User: The target is a bacterial glyoxalase/fosfomycin resistance/dioxygenase domain-containing protein.

Target sequence: MKIVTSLSFKGECRAAFDFYAQVLGGKVTAAYPFGEGPPDMPVDPKYKDWLMHAWLEVGDQAIMGADLPPEFAPNIDKPKNGFDVTYHTDDPAEARRVFDALSDGGKVGTPFAETFWSPGYGNLTDKFGIPWMINTTPKQA

Starting nanobody, numbered sequentially rather than by an antibody scheme: DVQLQASGGGSVQAGGSLRLSCVASQNPSDFLVLGWYRQVPGSQRERVALIWLDFTNYAGSVEGRFTISRDNAKNSIYLQMNNLKPEDSAVYYCRAWNPEEYWGQGTQVTVSS

Co-folded model of the target and the binder:
Amino acid sequence: MKIVTSLSFKGECRAAFDFYAQVLGGKVTAAYPFGEGPPDMPVDPKYKDWLMHAWLEVGDQAIMGADLPPEFAPNIDKPKNGFDVTYHTDDPAEARRVFDALSDGGKVGTPFAETFWSPGYGNLTDKFGIPWMINTTPKQA
Amino acid sequence: DVQLQASGGGSVQAGGSLRLSCVASQNPSDFLVLGWYRQVPGSQRERVALIWLDFTNYAGSVEGRFTISRDNAKNSIYLQMNNLKPEDSAVYYCRAWNPEEYWGQGTQVTVSS
């Protein structure tokens, strides 16, 4: 059994997933544009490079995504709330690096800093509109 | 290998309803696109309905009358066909696509006036 987060975009999925692969040290192992999908998909040709499916592997974990053309999602403009993608590491320098990289071009919520429960924590919304929490886990003896 | 088995066709009077079923050899969520197509002898196979993610899309001639759905627990894809017309008479095929394309063998629908 596997639970995988699925992220939705409006034409930015490839750029977002390439960015996450670089920042998180992962690999995009699937990226299927509409132009390479079934030729009878009812999608305007201007969306031919939009991704109907993307798969990012990070270690033994994964994130999937897609671009939603208006022919399929005409009213999916409302942002979804009440969740974050969370990155945990026991290396505070790595946590700082990931926080700074993901926040580039985005918006910082809680600035990355020590808290009473974490050696380093922060949250942000990245330049693609995805909300993140970055946390440093205590080291093990 | 993926296998699709379509059924539920038959003869019906105009205005009637039929429900087509397509049983897959694996969970339909493993495919990027699911669909139903139809073909009359001498014509090319035409798209009737698609599912991509949780979104559906219909050919204009069937919109409002046909509904595509899936039941992942039963490995099944359905086409509910209401208010059938003689022009809906065709062999109906289910399709699953996940860069590789898979077709069912088809099920005949005949709608009489």
């Amino acid at each position: 059994m596997k639970i995988v987060t699925s992220l939705s975009f409006k034409g930015e999925c490839r750029a977002a997933f390439d960015f996450y692969a670089q920042v998180l040290g992962g690999k995009v192992t699937a990226a299927y544009p509409f132009g390479e999908g079934p030729p009878d998909m009812p999608v305007d040709p201007k969306y031919k490079d939009w991704l109907m499916h993307a798969w990012l592997e990070v270690g033994d974990q994964a994130i999937m995504g897609a671009d939603l053309p208006p022919e399929f999602a005409p009213n999916i403009d409302k942002p979804k709330n009440g969740f974050d993608v969370t990155y945990h590491t026991d290396d505070p320098a790595e946590a700082r690096r990931v926080f700074d990289a993901l926040s580039d071009g985005g918006k910082v919520g809680t600035p990355f800093a020590e808290t009473f429960w974490s050696p380093g924590y922060g949250n942000l919304t990245d330049k693609f509109g995805i909300p993140w929490m970055i946390n440093t886990t205590p080291k093990q003896a | 290998d993926v296998q699709l088995q379509a059924s539920g066709g038959g003869s019906v009077q105009a205005g009637g309803s039929l429900r087509l079923s397509c049983v897959a050899s694996q969970n339909p969520s493993d495919f990027l696109v699911l669909g139903w197509y139809r073909q009359v002898p001498g014509s090319q196979r035409e798209r009737v309905a698609l599912i991509w993610l949780d979104f559906t899309n219909y050919a204009g001639s069937v919109e409002g009358r046909f509904t595509i759905s899936r039941d992942n627990a039963k490995n099944s894809i359905y086409l509910q066909m209401n208010n059938l017309k003689p022009e809906d008479s065709a062999v109906y095929y289910c399709r699953a696509w996940n860069p590789e394309e898979y077709w069912g063998q088809g099920t005949q629908v005949t709608v009489s006036s």

Every structure and binding outcome here is a prediction, with no measurement behind it.

What does L50I+N57D+W97L+P99K do to the binder?

Reply: The predicted effect is negative. In CDR3, Trp97 lies against target Gly37, Pro38 and Met52, whereas leucine reaches only Pro38, and Lys99 gives up proline's contact with target Tyr32. In CDR2, Ile50 keeps leucine's partners, but Asp57 loses target Phe72. Reduced nonpolar coverage is a likely cause.

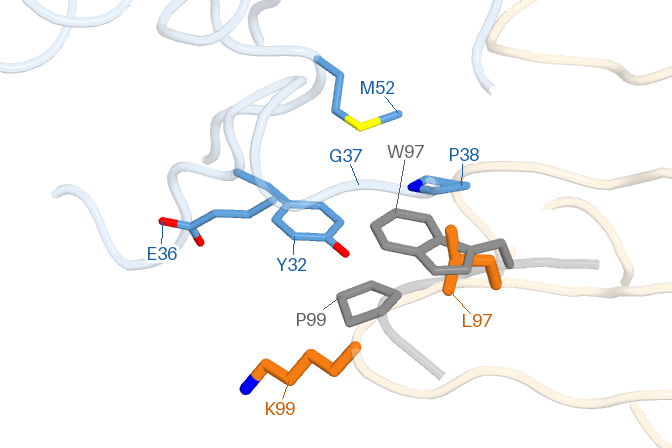
W97L and P99K near target Tyr32, Pro38 and Met52, with old side chains gray, new ones orange and target residues blue. The close-ups each come from a single predicted structure, whose polar contacts are dashed; a bond that most other predictions lack is treated as absent in the text.

User: How does L32I+V33S+T56E compare with the starting baseline?

Reply: The modelled interface deteriorates. In CDR1, Ile32 adds target Met52, but Ser33 only grazes target Pro38, where valine rests on both Pro38 and Met41. A small polar group probably suits that nonpolar patch poorly. Binder position 56 has little contact before or after.

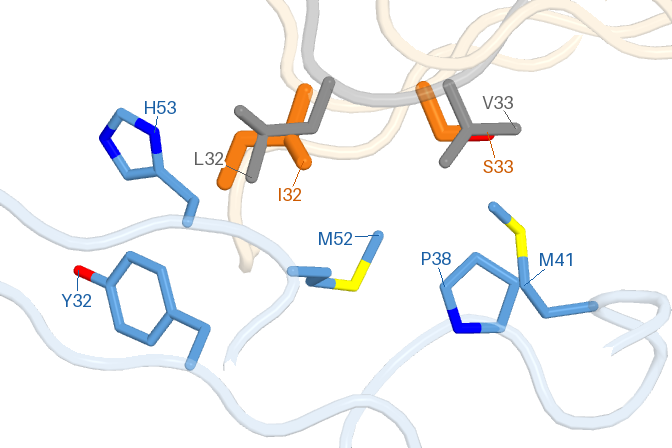
L32I and V33S beside target Tyr32, Pro38, Met41 and Met52.

User: What about L53R+P99K?

Reply: The predicted effect is positive, and this mutant becomes the baseline. Leu53 in CDR2 hardly reaches the target, while the longer arginine hydrogen-bonds to target Ser6 and rests on Ala66. Binder Lys99 keeps the contact with target Tyr32 and adds a hydrogen bond to it, and framework Arg47 gains one to the backbone of target Asp40. Either change could be responsible.

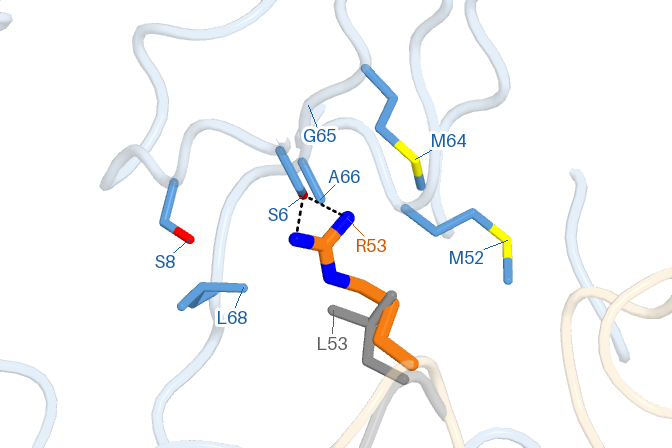
L53R with target Ser6, Ala66 and Leu68.

User: And L32Y+L50Y+W97F?

Reply: The modelled interface deteriorates sharply. The binder's new Tyr32 keeps leucine's partners, its Tyr50 trades target Phe72 for Met41, and its Phe97 loses target Met52. Binder Asn57 also lets go of target Pro42 and Glu71. The bulkier tyrosines may disturb the fit, though no change is tested alone.

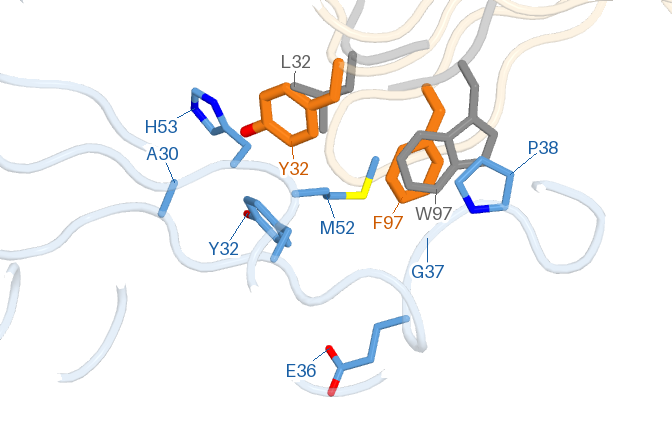
W97F and L32Y among target Tyr32, Pro38, Met52 and His53.

User: What happens with F55W+W97F?

Reply: Here the predicted effect is negative. Trp55 in CDR2 touches target Leu68, Phe72 and Ala73 just as phenylalanine does, so the larger ring finds no new partner. Binder Phe97 holds target Gly37 and Pro38 but falls short of Met52, which may be the cost.

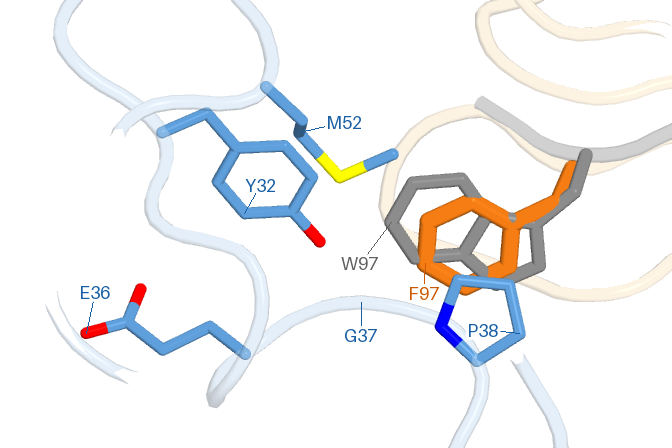
W97F beside target Gly37, Pro38 and Met52.

User: How does V33L+F55D fare?

Reply: The modelled interface deteriorates. Binder Leu33 keeps valine's partners, but Asp55 loses target Leu68 and Ala73, retaining only Phe72. A carboxylate is probably a poor substitute for a ring on this hydrophobic surface. Binder Leu32 also parts from target Tyr32.

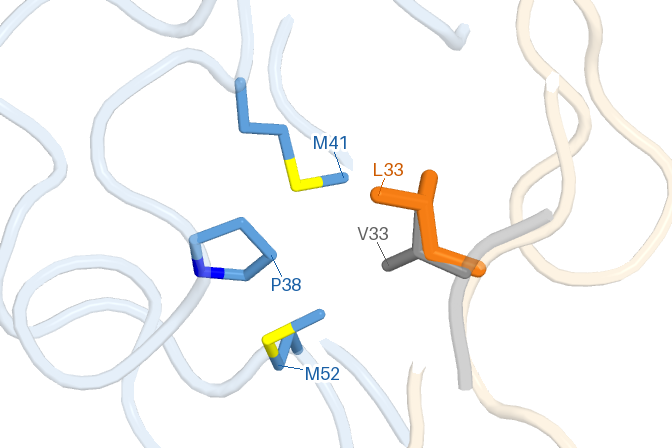
V33L with target Pro38, Met41 and Met52.

User: What does R53F+W97Q do?

Reply: Its predicted effect is strongly negative. Binder Phe53 lies against target Met64 and Ala66 but cannot hydrogen-bond to Ser6. Binder Gln97 keeps target Pro38 while losing Gly37 and Met52, and the bond from Lys99 to target Tyr32 disappears. Each site seems to receive the chemistry better suited to the other.

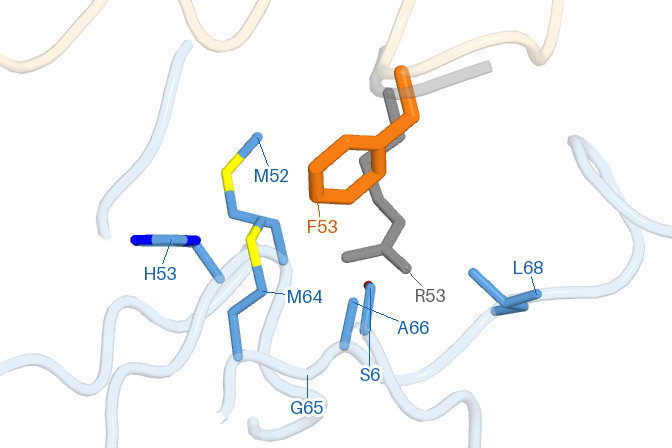
R53F near target Ser6, Met64 and Ala66.

User: And L32P+L50Y?

Reply: The predicted effect is negative. Binder Pro32 still meets target Tyr32 and His53, but Tyr50 exchanges target Pro42 and Phe72 for Met41. Despite some gains elsewhere, binder Val33 loses target Met41 and Arg47 loses target Pro42, suggesting that the tyrosine displaces its neighbours from this loop.

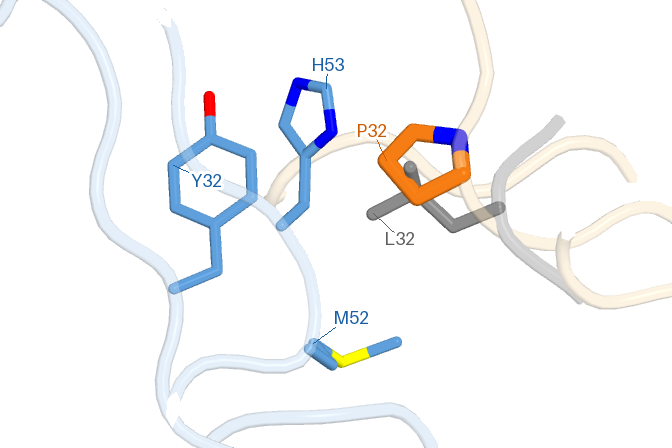
L32P beside target Tyr32, Met52 and His53.

User: What comes of W52D+R95W?

Reply: The modelled interface deteriorates severely, and the binder cannot be placed reliably. In the baseline, Trp52 of CDR2 nestles among target residues including Phe34, Met41, Leu68 and Phe72, and hydrogen-bonds to the backbone of target Met52. Arg95 of CDR3 forms a salt bridge with target Asp40. Putting a charge in the tryptophan's hydrophobic pocket is the likelier problem, but that is an inference.

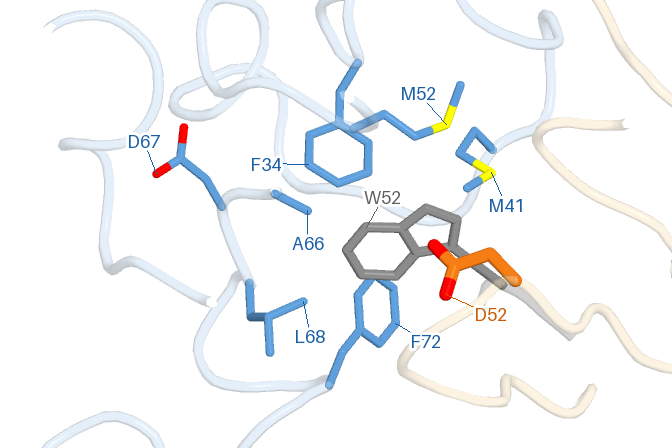
W52D among target Phe34, Met41, Met52, Leu68 and Phe72.

User: How about F55W+R95M+W97F+K99P?

Reply: The modelled interface improves, and all four changes enter the baseline. Binder Met95 keeps target Pro38 but gives up the Asp40 salt bridge, while framework Tyr37 moves from target Asp40 to Pro39, bonding to its backbone. Binder Trp55 now lies on target Pro42 and Phe72, and Pro99 touches target Tyr32 without a hydrogen bond. This time binder Phe97 does reach target Met52. Since F55W+W97F alone is unfavorable, R95M, K99P or both appear to make the difference, perhaps by letting the target loop settle differently.

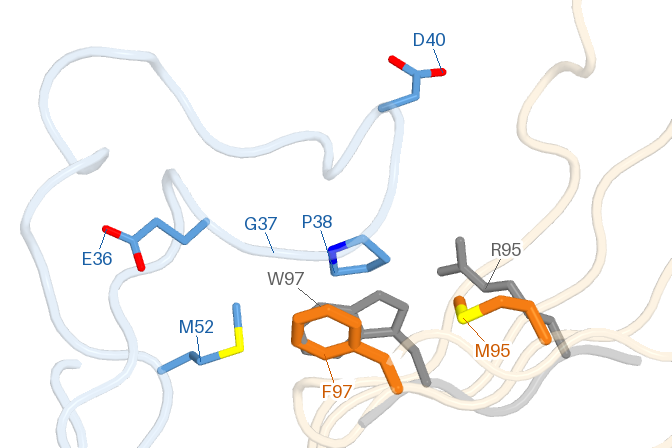
W97F and R95M near target Pro38, Asp40 and Met52.

User: What does L32A+L50W+F97V give?

Reply: A strongly negative predicted effect, with no dependable placement of the binder. Baseline Leu32 and Phe97 both touch target Met52, and Leu50 sits against target Met41 and Pro42. Shrinking the first two may leave gaps, while tryptophan may crowd the loop.

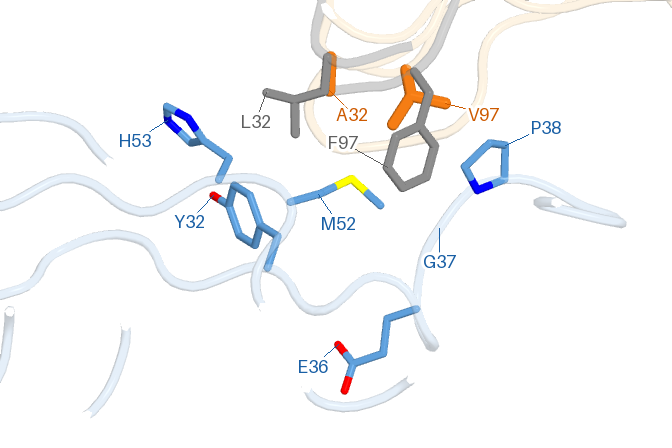
F97V and L32A, overlaid on the baseline pose, near target Tyr32, Pro38 and Met52.

User: And V33L+W52K+P99I+E101L?

Reply: The modelled interface deteriorates greatly, and the binder shifts. Its Lys52 makes no lasting contact where tryptophan fills the pocket, and its Leu33 loses target Pro38. Binder Ile99 makes a backbone hydrogen bond with target Tyr32, and Leu101 touches target Pro38 in place of Pro39. Losing the buried ring probably dominates.

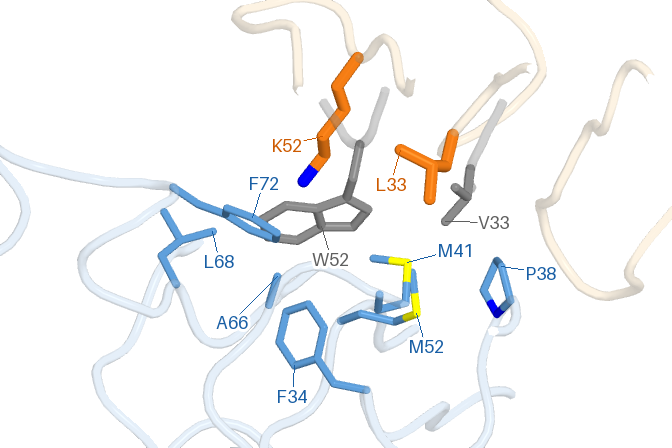
W52K and V33L with target Phe34, Pro38, Met41 and Phe72.

User: What happens with L32V+N57M+E101L?

Reply: The predicted effect is positive, making this mutant the baseline. Binder Asn57 touches only target Pro42, whereas methionine spans Met41, Pro42 and Phe72. In CDR3, Leu101 covers target Pro38 as well as Pro39. Binder Val32 keeps target Tyr32, Met52 and His53. Replacing polar groups beside nonpolar surface plausibly helps, although the credit cannot be divided.

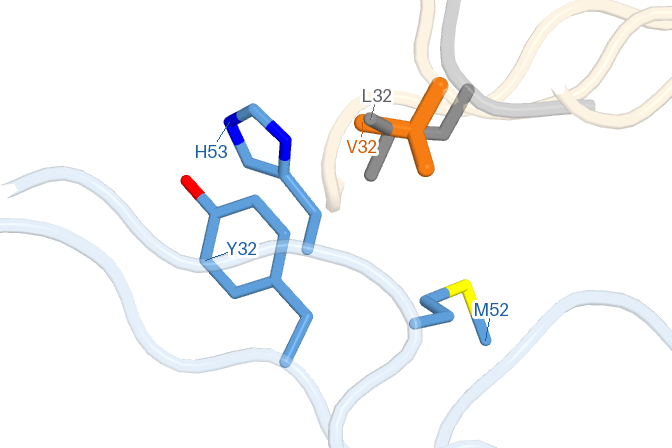
L32V beside target Tyr32, Met52 and His53.

User: How does L50H+R53G+F97P+L101F do?

Reply: The modelled interface deteriorates badly, leaving no trustworthy pose to inspect. The changes remove the binder arginine that bonds to target Ser6 and the ring over target Gly37, Pro38 and Met52. They also replace the leucines facing target Met41 and Pro39. Glycine and proline may further alter the shapes of the CDRs.

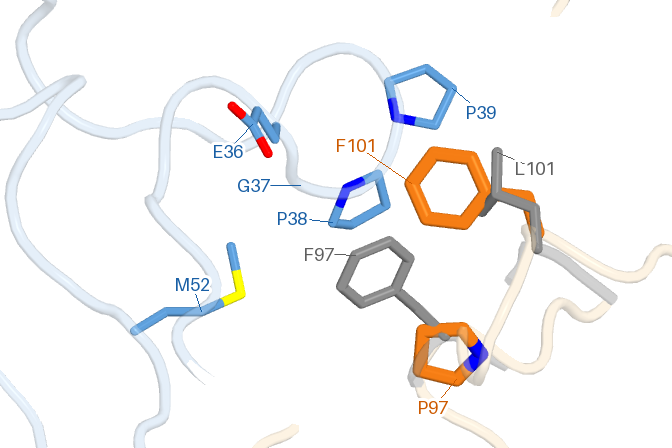
F97P and L101F, overlaid on the baseline pose, near target Gly37, Pro38 and Pro39.

User: What about W52Y+R53L?

Reply: That pair has a negative predicted effect. Binder Tyr52 preserves much of tryptophan's role, including the bond to the backbone of target Met52, but loses target Leu68. Binder Leu53 merely brushes Leu68 and cannot bond to target Ser6. Either loss could matter.

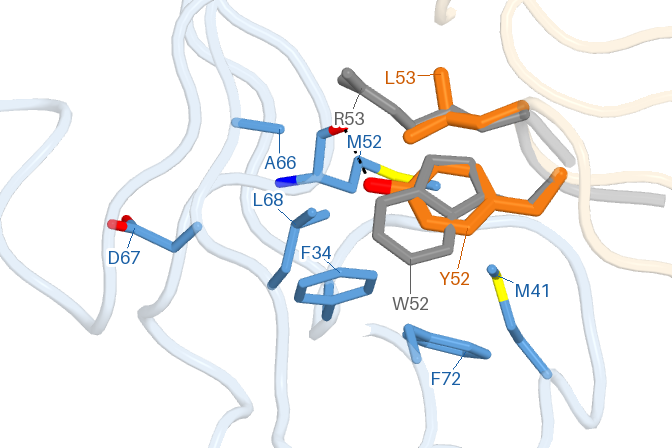
W52Y and R53L among target Phe34, Met52, Leu68 and Phe72.

User: And V32L+R53L+M57N+F97W?

Reply: The modelled interface deteriorates with these starting residues restored. Binder Leu32 loses target Met52, Leu53 drops the bond to target Ser6, and Asn57 releases target Met41 and Phe72. Binder Trp97 adds target Tyr32, apparently too little to compensate.

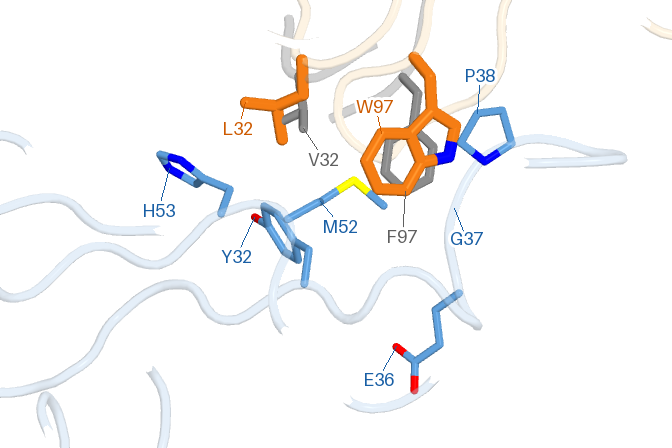
F97W and V32L near target Tyr32, Pro38, Met52 and His53.

User: What does V32F+L50Y+M57R+F97L do?

Reply: The predicted effect is strongly negative. Binder Phe32 retains only target His53, and Leu97 only target Pro38, so both lose target Met52. Binder Tyr50 stays on target Met41. Binder Arg57 gains a salt bridge to target Glu71 but leaves Met41 and Pro42, while Arg47 loses its bridge to target Asp40. The new charge pair seems unable to replace the lost packing.

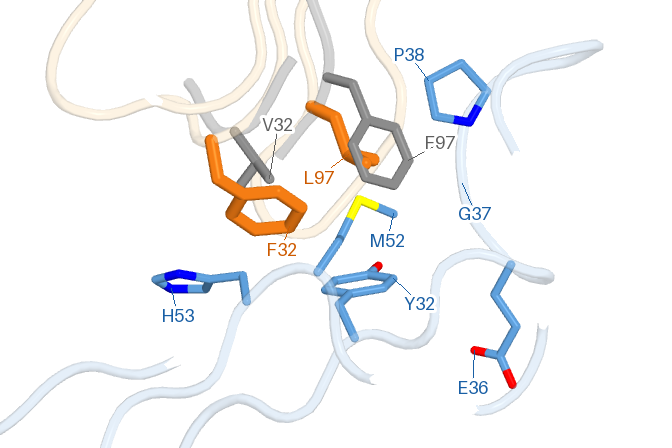
F97L and V32F with target Tyr32, Pro38, Met52 and His53.

User: How does R53N+M95S+L101F fare?

Reply: The modelled interface deteriorates markedly. Binder Asn53 is polar but apparently too short to reach target Ser6. Binder Ser95 loses methionine's contact with target Pro38, and Phe101 keeps Pro38 but not Pro39. Framework Tyr37 also leaves target Pro39, and Arg47 loses its salt bridge to target Asp40, suggesting a looser hold on that whole loop.

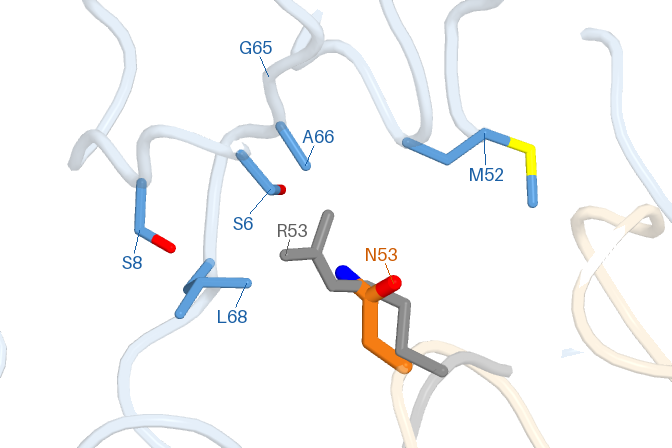
R53N near target Ser6, Ala66 and Leu68.

User: Which design is best overall, and what does this target want from a binder?

Reply: The best is the baseline carrying L32V+L53R+F55W+N57M+R95M+W97F+E101L, whose modelled interface is confident and greatly improved over the start.

Its sequence is: DVQLQASGGGSVQAGGSLRLSCVASQNPSDFVVLGWYRQVPGSQRERVALIWRDWTMYAGSVEGRFTISRDNAKNSIYLQMNNLKPEDSAVYYCMAFNPELYWGQGTQVTVSS

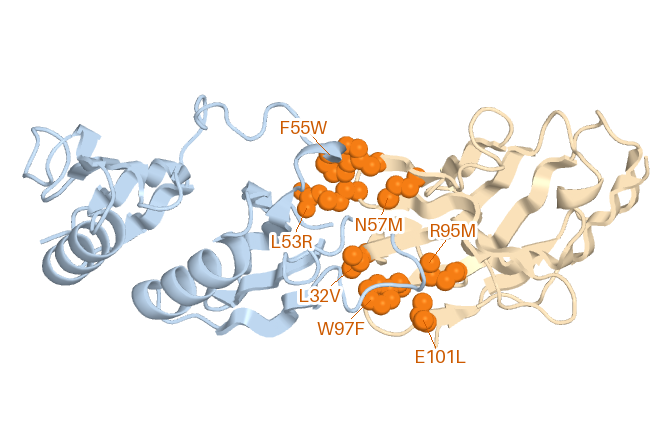
The final complex, with the target pale blue, the binder pale orange and side chains that differ from the start as orange spheres.

The predictions favor a largely nonpolar interface built around binder Trp52, which sits among target Phe34, Met41, Met52, Leu68 and Phe72. Beside it, they favor an aromatic residue at binder position 55, on target Leu68 and Phe72, and methionine at 57, spanning target Met41, Pro42 and Phe72.

Along the target loop from Gly37 to Pro42, the preferred binder side chains are Val33, Leu50, Met95 and Leu101, plus an aromatic ring at 97 that also reaches target Met52. Binder Val32 and Pro99 cover target Tyr32. The favored polar contacts are specific: binder Arg53 to target Ser6, framework Tyr37 to the backbone of target Pro39, and framework Arg47 to target Asp40.

The predictions disfavor charge at binder positions 52 and 55, rings at 32 and 50, serine at 33 or 95, nonaromatic residues at 97, and replacing Arg53. Every mutant combines several changes, so these preferences are inferred and can depend on neighbouring residues, as F55W+W97F shows.